The target was a colicin E5-related ribonuclease from Pseudomonadota.

Target sequence: MLMPALCAGLTLIAQIQNGIGMPVANVTIDSKITGQLGARGWTQQGVRTVISDGPVGTTFDNRSASKTPDGLPRNDPASVYGSKNGYVVVNNRTGEVVQVSGKNGPGWIPDSRIQWK

Starting nanobody, numbered sequentially along the chain: DVQLVESGGGLVQPGGSLRLSCAYSGSISSILDIDWYRQAPGKERELVAGIVQDFRTGADSTNYADSVKGRFTISRDSAKNTVYLQMNSLKPEDTAVYYCNAELERRGREYDYWGQGTQVTVSS

This is the structural model for those sequences.
Amino acid sequence: MLMPALCAGLTLIAQIQNGIGMPVANVTIDSKITGQLGARGWTQQGVRTVISDGPVGTTFDNRSASKTPDGLPRNDPASVYGSKNGYVVVNNRTGEVVQVSGKNGPGWIPDSRIQWK
Amino acid sequence: DVQLVESGGGLVQPGGSLRLSCAYSGSISSILDIDWYRQAPGKERELVAGIVQDFRTGADSTNYADSVKGRFTISRDSAKNTVYLQMNSLKPEDTAVYYCNAELERRGREYDYWGQGTQVTVSS
């Protein structure tokens, strides 16, 4: 079985311990996502907790340049954490939290690109 | 489709005030988030303020960049499909093109529903 490409710092160790998940230490939450957390039923710790539990699906990060911290567009695979009733999407290359869903409430329609495990 | 139109920009002296408007329209069931971004010459576009509909209660909550807290206020008039950015105590550093951006609830997609921008110039 081919080993995945190494990421910076502690990423390899955490990936071995958790399978294929993004290490929590490498996860970043920008001001956009921070502003959404409470309104969508999340805390900073709650997001990190579901990420530490390992991925439950895959999707993509196709954010335009205006929604990224460095002004560059994304075209990267991403992993989904949590459950269908509340999930977090993390870019597999950058560790950025891309989306937090509405948590434990009616009416959230998951991104159609998500492939659930 | 969503369309966004900004207005209310202009030239103002330091310490002055402006109110920007972002009128939105189109075939949408709901908009959870509307944000104001700004881009100054030679700089990256940055988030200024956001208004986010609380998923559980439906009430709006607001957030601001540190550089504008206490001076800028974002608000929504749902009856007029308009979001406002009240900018007080303006500084030369606030000079930029201001853009509104909308993210649709329920899709989970990265949408680039952007207005055309409105210029704010703070100069004596």

Every structure and every effect on binding described here was predicted by computation, and none was measured.

## Variant 1: F55→A and E110→D

With F55→A and E110→D included, the binder was predicted to underperform its parent, the starting design. In CDR2, F55 had rested against the target's G102, G105 and W108 and formed a main-chain hydrogen bond with target A39. In CDR3, E110 had touched target N62 and formed a salt bridge with target R113. The variant could not be placed reliably, and the effects of the two shortened side chains could not be separated.

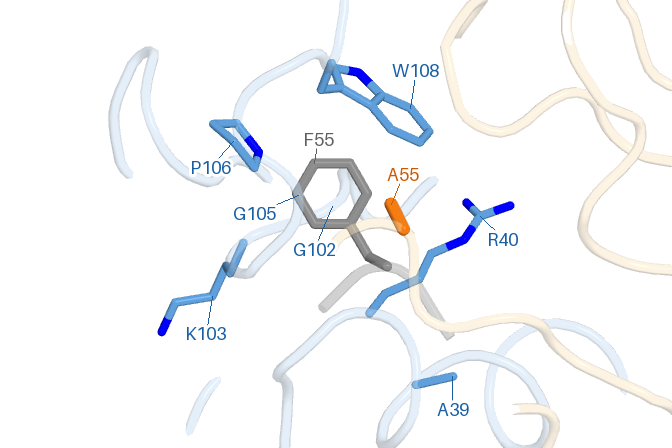
F55→A near target A39, G102, G105 and W108, with the old side chain gray, the new one orange and target residues blue. These views use one predicted model apiece and draw its polar contacts as dashes; the text goes by what most predictions agree on, which may be fewer bonds.

## Variant 2: V52→Q

Predicted affinity after V52→Q stood about level with that of the parent. The CDR2 valine had leaned on A39 in a target helix, and the longer glutamine reached target G35 as well. The extra contact brought no evident benefit, and valine was retained.

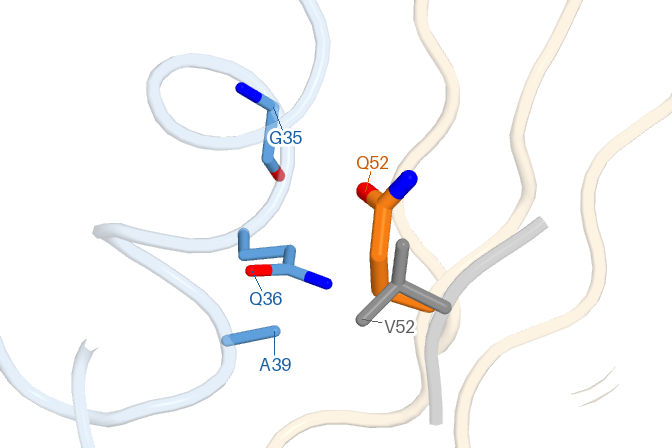
V52→Q beside target G35, Q36 and A39.

## Variant 3: R109→Y

Following R109→Y, the target was expected to be bound about as well as by the parent. Both side chains only grazed target Q99 from this CDR3 position. Elsewhere, binder E105 gained contact with target W108, while binder D35 lost its packing against target K32. The replacement was not kept.

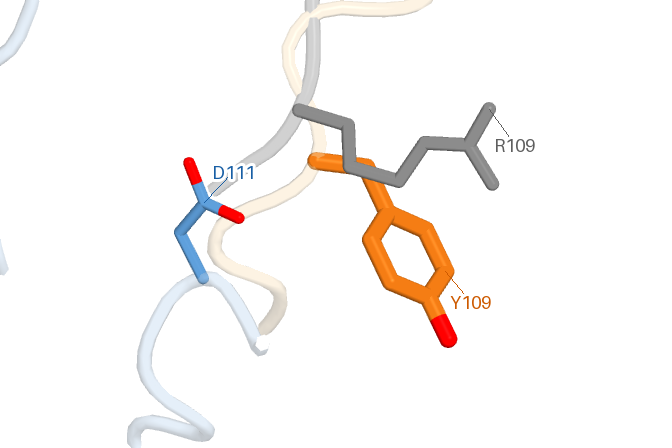
R109→Y shown with target D111.

## Variant 4: E103→D and D112→V

For E103→D with D112→V, both in CDR3, the prediction was far weaker binding. Binder E103 had made a salt bridge to target K32 and a hydrogen bond to target Q36, whereas binder D112 had only skimmed the target's S64, S66 and K67. No dependable complex emerged. Aspartate may have been too short to reach the glutamate's partners, although the charge removed at position 112 could also have mattered.

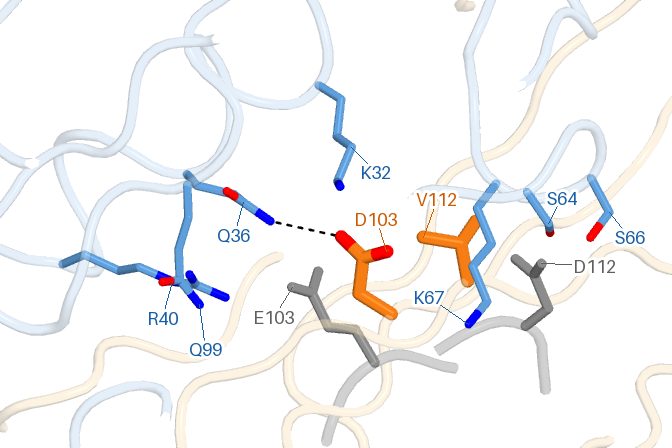
E103→D and D112→V with target K32, Q36, S64, S66 and K67.

## Variant 5: F55→A

Carrying F55→A alone, the binder was predicted to fall far short of the parent, and its position on the target became uncertain. Alanine can still make a backbone hydrogen bond, so the likely cause was the loss of the ring lying against target G102, G105 and W108. Glycines leave the backbone exposed, offering a surface that suits a flat aromatic group. The contacts did not explain why the loss had been milder alongside E110→D.

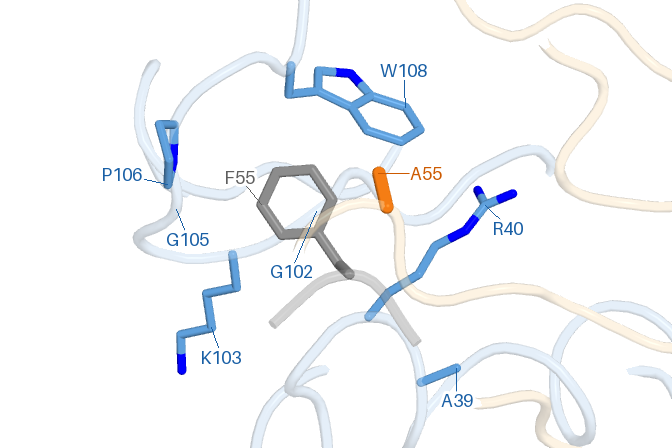
F55→A laid onto the earlier design's pose, near target A39, G102, G105 and W108.

## Variant 6: F55→P and E103→D

Modelled affinity after F55→P and E103→D stood below that of the parent. Proline removed the aromatic ring beside target W108 and constrained the CDR2 backbone, while aspartate shortened the side chain that had reached target K32 and Q36. Either could have done the damage, and there was no trustworthy binding geometry to inspect.

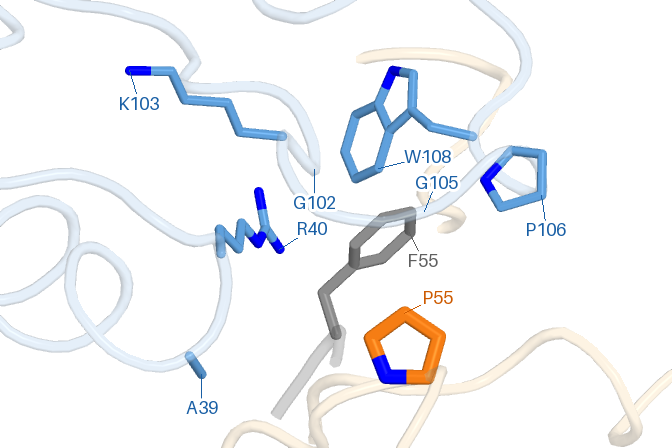
F55→P with target A39, G102, G105 and W108.

## Variant 7: D54→I

Following D54→I in CDR2, the target was predicted to be held less well than by the parent. Isoleucine kept the aspartate's contact with target A39, but binder D35 no longer packed against target K32. That packing had also vanished in variant 3 without a net penalty, so the contacts offered no clear explanation.

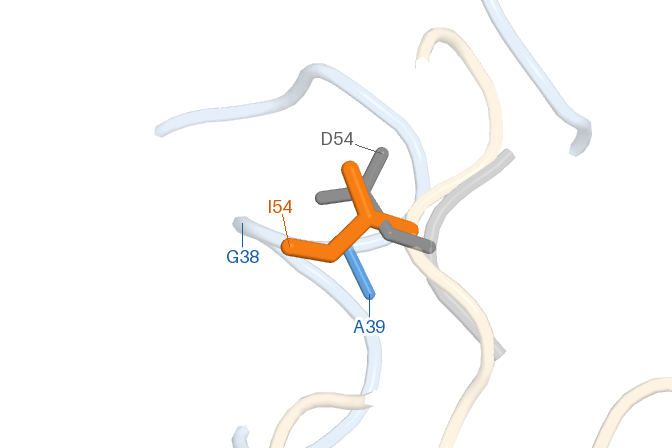
D54→I beside target G38 and A39.

## Variant 8: F55→Y and R56→P

For F55→Y with R56→P, the computed verdict was much poorer binding, with no convincing placement on the target. Tyrosine added a hydroxyl to the ring that had lain against target W108, and proline replaced an arginine that had only brushed target G38 and G41. The hydroxyl may have fitted badly, or proline may have bent CDR2 away from its backbone bond to target A39.

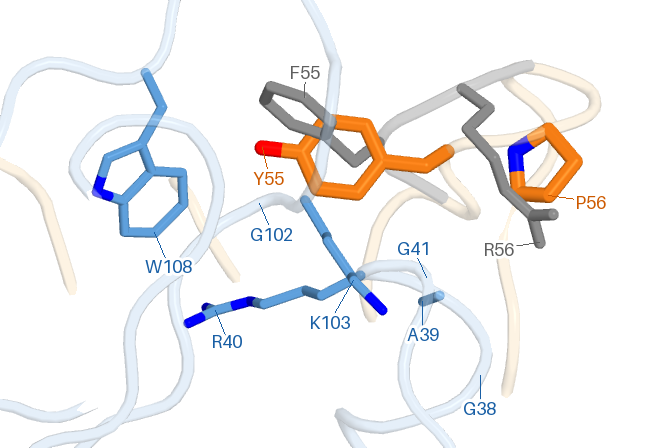
F55→Y and R56→P laid onto the earlier design's pose, with target G38, A39, G41 and W108.

## Variant 9: E110→Y

With E110→Y in place, the binder was expected to trail the parent by a wide margin. The glutamate had contacted target N62 and paired with target R113, while the tyrosine variant had no well-defined binding mode. Losing the negative charge, adding a bulky ring, or both probably unsettled this part of CDR3.

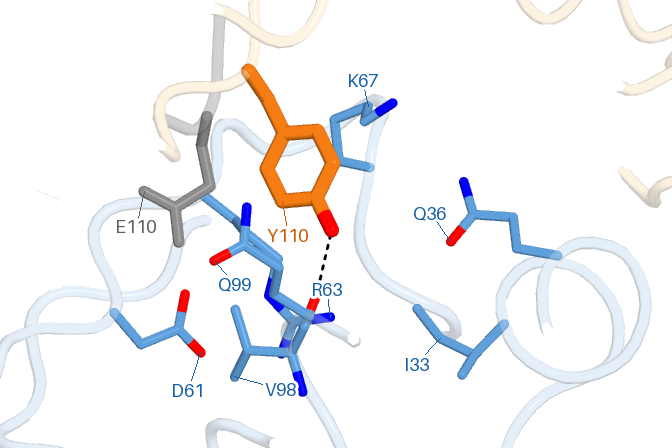
E110→Y among target Q36, D61, R63, K67 and Q99.

## Variant 10: F55→I

Computed affinity after F55→I fell below the parent's. Isoleucine made only glancing contact with target P106, giving up the backbone bond to target A39 and the contacts with target G102, G105 and W108. Packing between binder D35 and target K32 also went. Hydrophobicity alone seemed insufficient here, since a branched side chain did not reproduce the ring's fit.

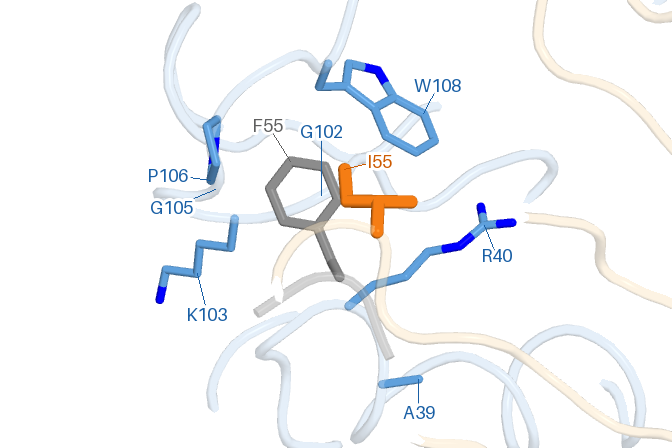
F55→I near target A39, G102, G105, P106 and W108.

## Variant 11: D54→Y

Following D54→Y, the target was predicted to be bound far more weakly than by the parent. Aspartate had sat against target A39, but with tyrosine the complex could not be modelled with confidence. Together with D54→I, this suggested that larger, more hydrophobic residues suited this position poorly.

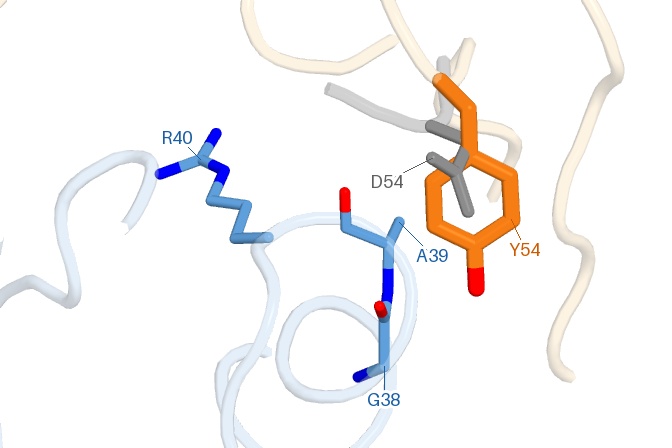
D54→Y laid onto the earlier design's pose, beside target G38, A39 and R40.

## Variant 12: D33→E and Q53→R

For D33→E with Q53→R, the prediction was stronger binding, and this variant became the parent. In CDR1, D33 had formed a salt bridge with target R40. The longer glutamate paired with target K32 instead and kept the hydrogen bond to target Q36. Binder position 53, in CDR2, hardly met target A39 before or after.

CDR3 contacts shifted too: E105 met target W108, G108 made a main-chain hydrogen bond with target I109, and R109 settled against target D111. The binder gave up D35's packing against target K32, E110's salt bridge to target R113 and W114's hydrogen bond to target S66. The contacts made D33→E the more obvious contributor, but neither replacement was tested alone.

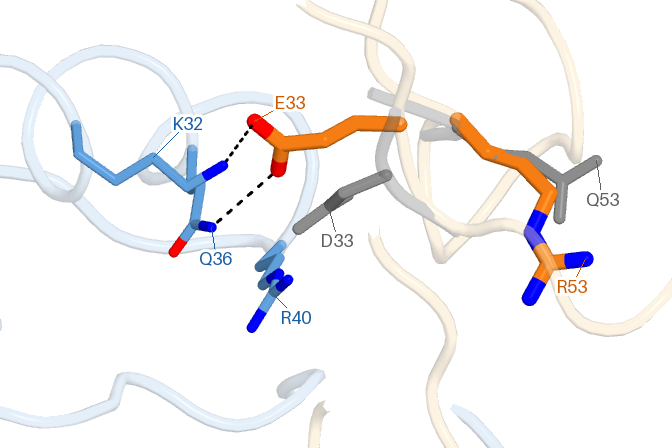
D33→E and Q53→R with target K32, Q36 and R40.

## Variant 13: D54→N

With D54→N added, the binder was predicted to underperform its new parent. Asparagine still touched target A39. Binder N101 gained a hydrogen bond to target K67, while binder E110 lost one to target Q99. Because asparagine is close to aspartate in size, bulk could not explain every loss at position 54. All three replacements had removed the negative charge, which may have mattered even without a salt bridge to the target.

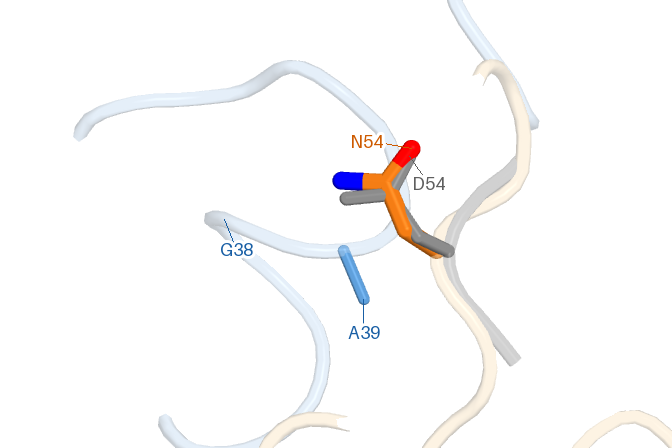
D54→N beside target G38 and A39.

## Variant 14: V52→P and R109→L

Predicted affinity after V52→P and R109→L stood far below that of the parent. Proline preserved the contact with target A39. Binder R109 had formed a salt bridge with target D111 while lying against the like-charged target R113, and leucine contacted target V98 instead.

Binder E103 gained a salt bridge to target R40, but binder E105 left target W108, and binder G108 and E110 lost their hydrogen bonds to target Q99. The arginine may have been holding CDR3 in place, though proline could also have strained CDR2.

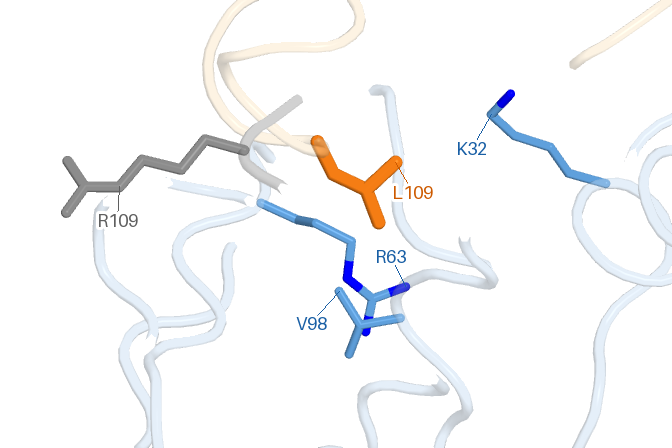
R109→L with the old binder laid onto the new pose, near target K32, R63 and V98.

## Variant 15: E33→A and D112→F

Following E33→A and D112→F, the target was expected to be bound much less well than by the parent, and no reliable arrangement was found. Alanine could not make the glutamate's bonds to target K32 and Q36, and phenylalanine replaced an acid that had lain against target K67. Each removed a negative charge near a lysine, so either was a plausible cause.

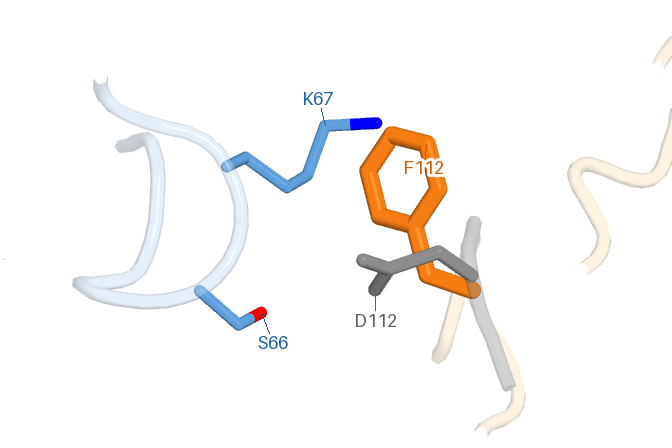
D112→F laid onto the earlier design's pose, beside target S66 and K67.

## Variant 16: E110→W

For E110→W, the modelled result was a large loss of binding. In this parent, the glutamate had formed a salt bridge with target R40 and a hydrogen bond with target Q99. Tryptophan left the binder without a credible placement. As with tyrosine earlier, a large neutral ring appeared to be a poor substitute for an acid paired with a target arginine.

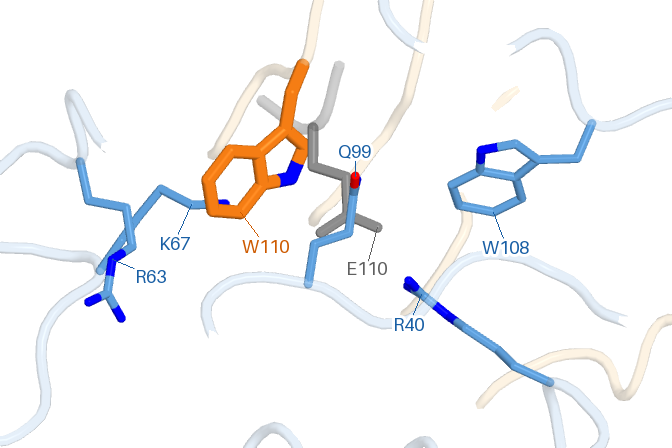
E110→W laid onto the earlier design's pose, among target R40, R63, K67, Q99 and W108.

## Variant 17: R109→H and D112→S

With R109→H and D112→S included, the binder was predicted to lag far behind the parent. Histidine, shorter and mostly uncharged, was unlikely to maintain the salt bridge to target D111, and serine removed the acid beside target K67. The modelled complex was too uncertain to show what replaced those contacts, and neither change could be singled out.

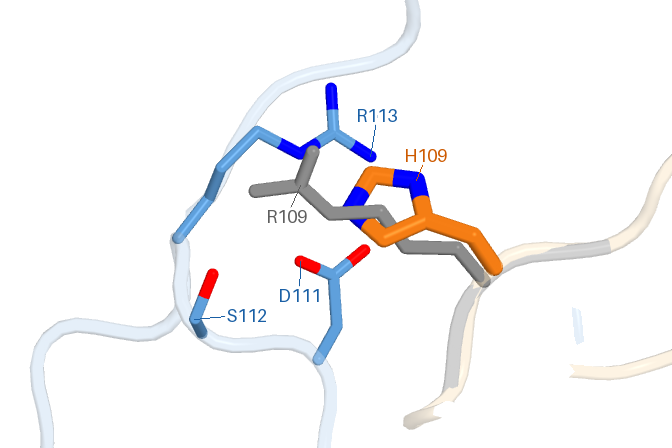
R109→H near target D111, S112 and R113.

## Variant 18: L104→R

Computed affinity after L104→R stood above that of the parent, and the replacement was kept. Neither leucine nor arginine made a persistent target contact from this CDR3 position. Elsewhere, packing was lost between binder L32 and target W108, and between binder E110 and target Q99. The contacts did not explain the gain, although an indirect effect on loop shape was possible.

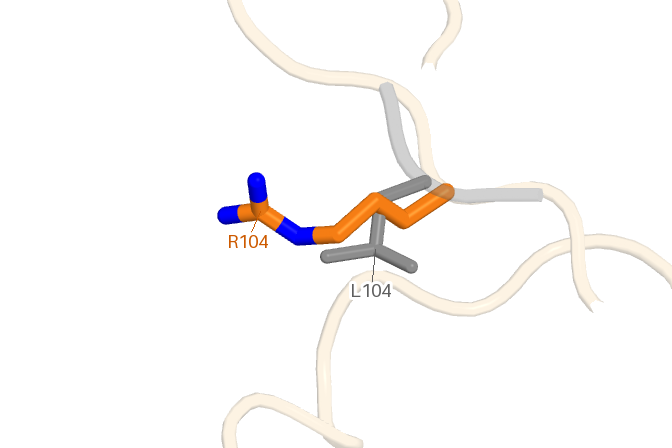
L104→R, with no target residue close enough to be drawn.

## The final design and what the predictions favored

The best design carried D33→E, Q53→R and L104→R. It was predicted to bind far better than the starting nanobody, with moderate confidence in the modelled interface.

Final sequence: DVQLVESGGGLVQPGGSLRLSCAYSGSISSILEIDWYRQAPGKERELVAGIVRDFRTGADSTNYADSVKGRFTISRDSAKNTVYLQMNSLKPEDTAVYYCNAERERRGREYDYWGQGTQVTVSS

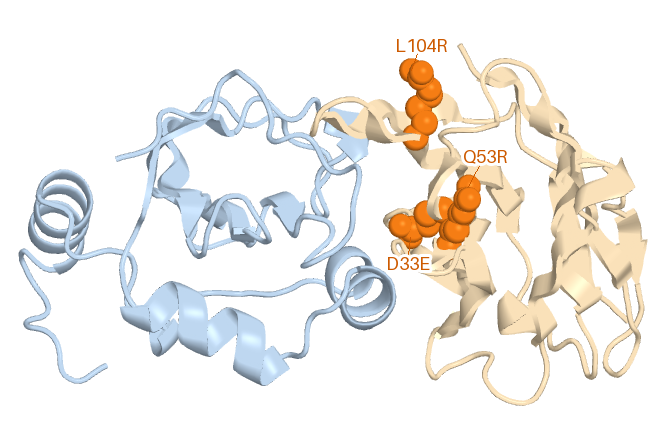
The whole final complex, with the target pale blue, the binder pale orange and side chains that differ from the start as orange spheres.

The predictions favored acidic side chains facing the target's basic helix. Binder E33, D35 and E103 gathered around target K32, with both glutamates also bonding to target Q36, while binder E110 paired with target R40. They also favored phenylalanine at binder position 55, its backbone bonded to target A39 and its ring against target G102, G105, P106 and W108.

CDR3 carried much of the remaining interface. Its E105 met target W108, G108 bonded through its backbone to target Q99 and I109, R109 paired with target D111, and D112 lay against target K67. Support for keeping the binder's E33, E103, R109 and D112 came from paired replacements and was therefore less direct. Aspartate at binder position 54 and arginine at 104 were preferred for reasons the contacts did not reveal.

The predictions disfavored trading binder F55 for a nonaromatic residue, putting aromatic rings at position 110 and removing the charge at position 54. Every variant with a new proline in CDR2 also lost ground, although each carried a second replacement. Overall, they favored a binder that kept its CDR2 ring against the target's glycine-rich loop and its acids within reach of target K32 and R40.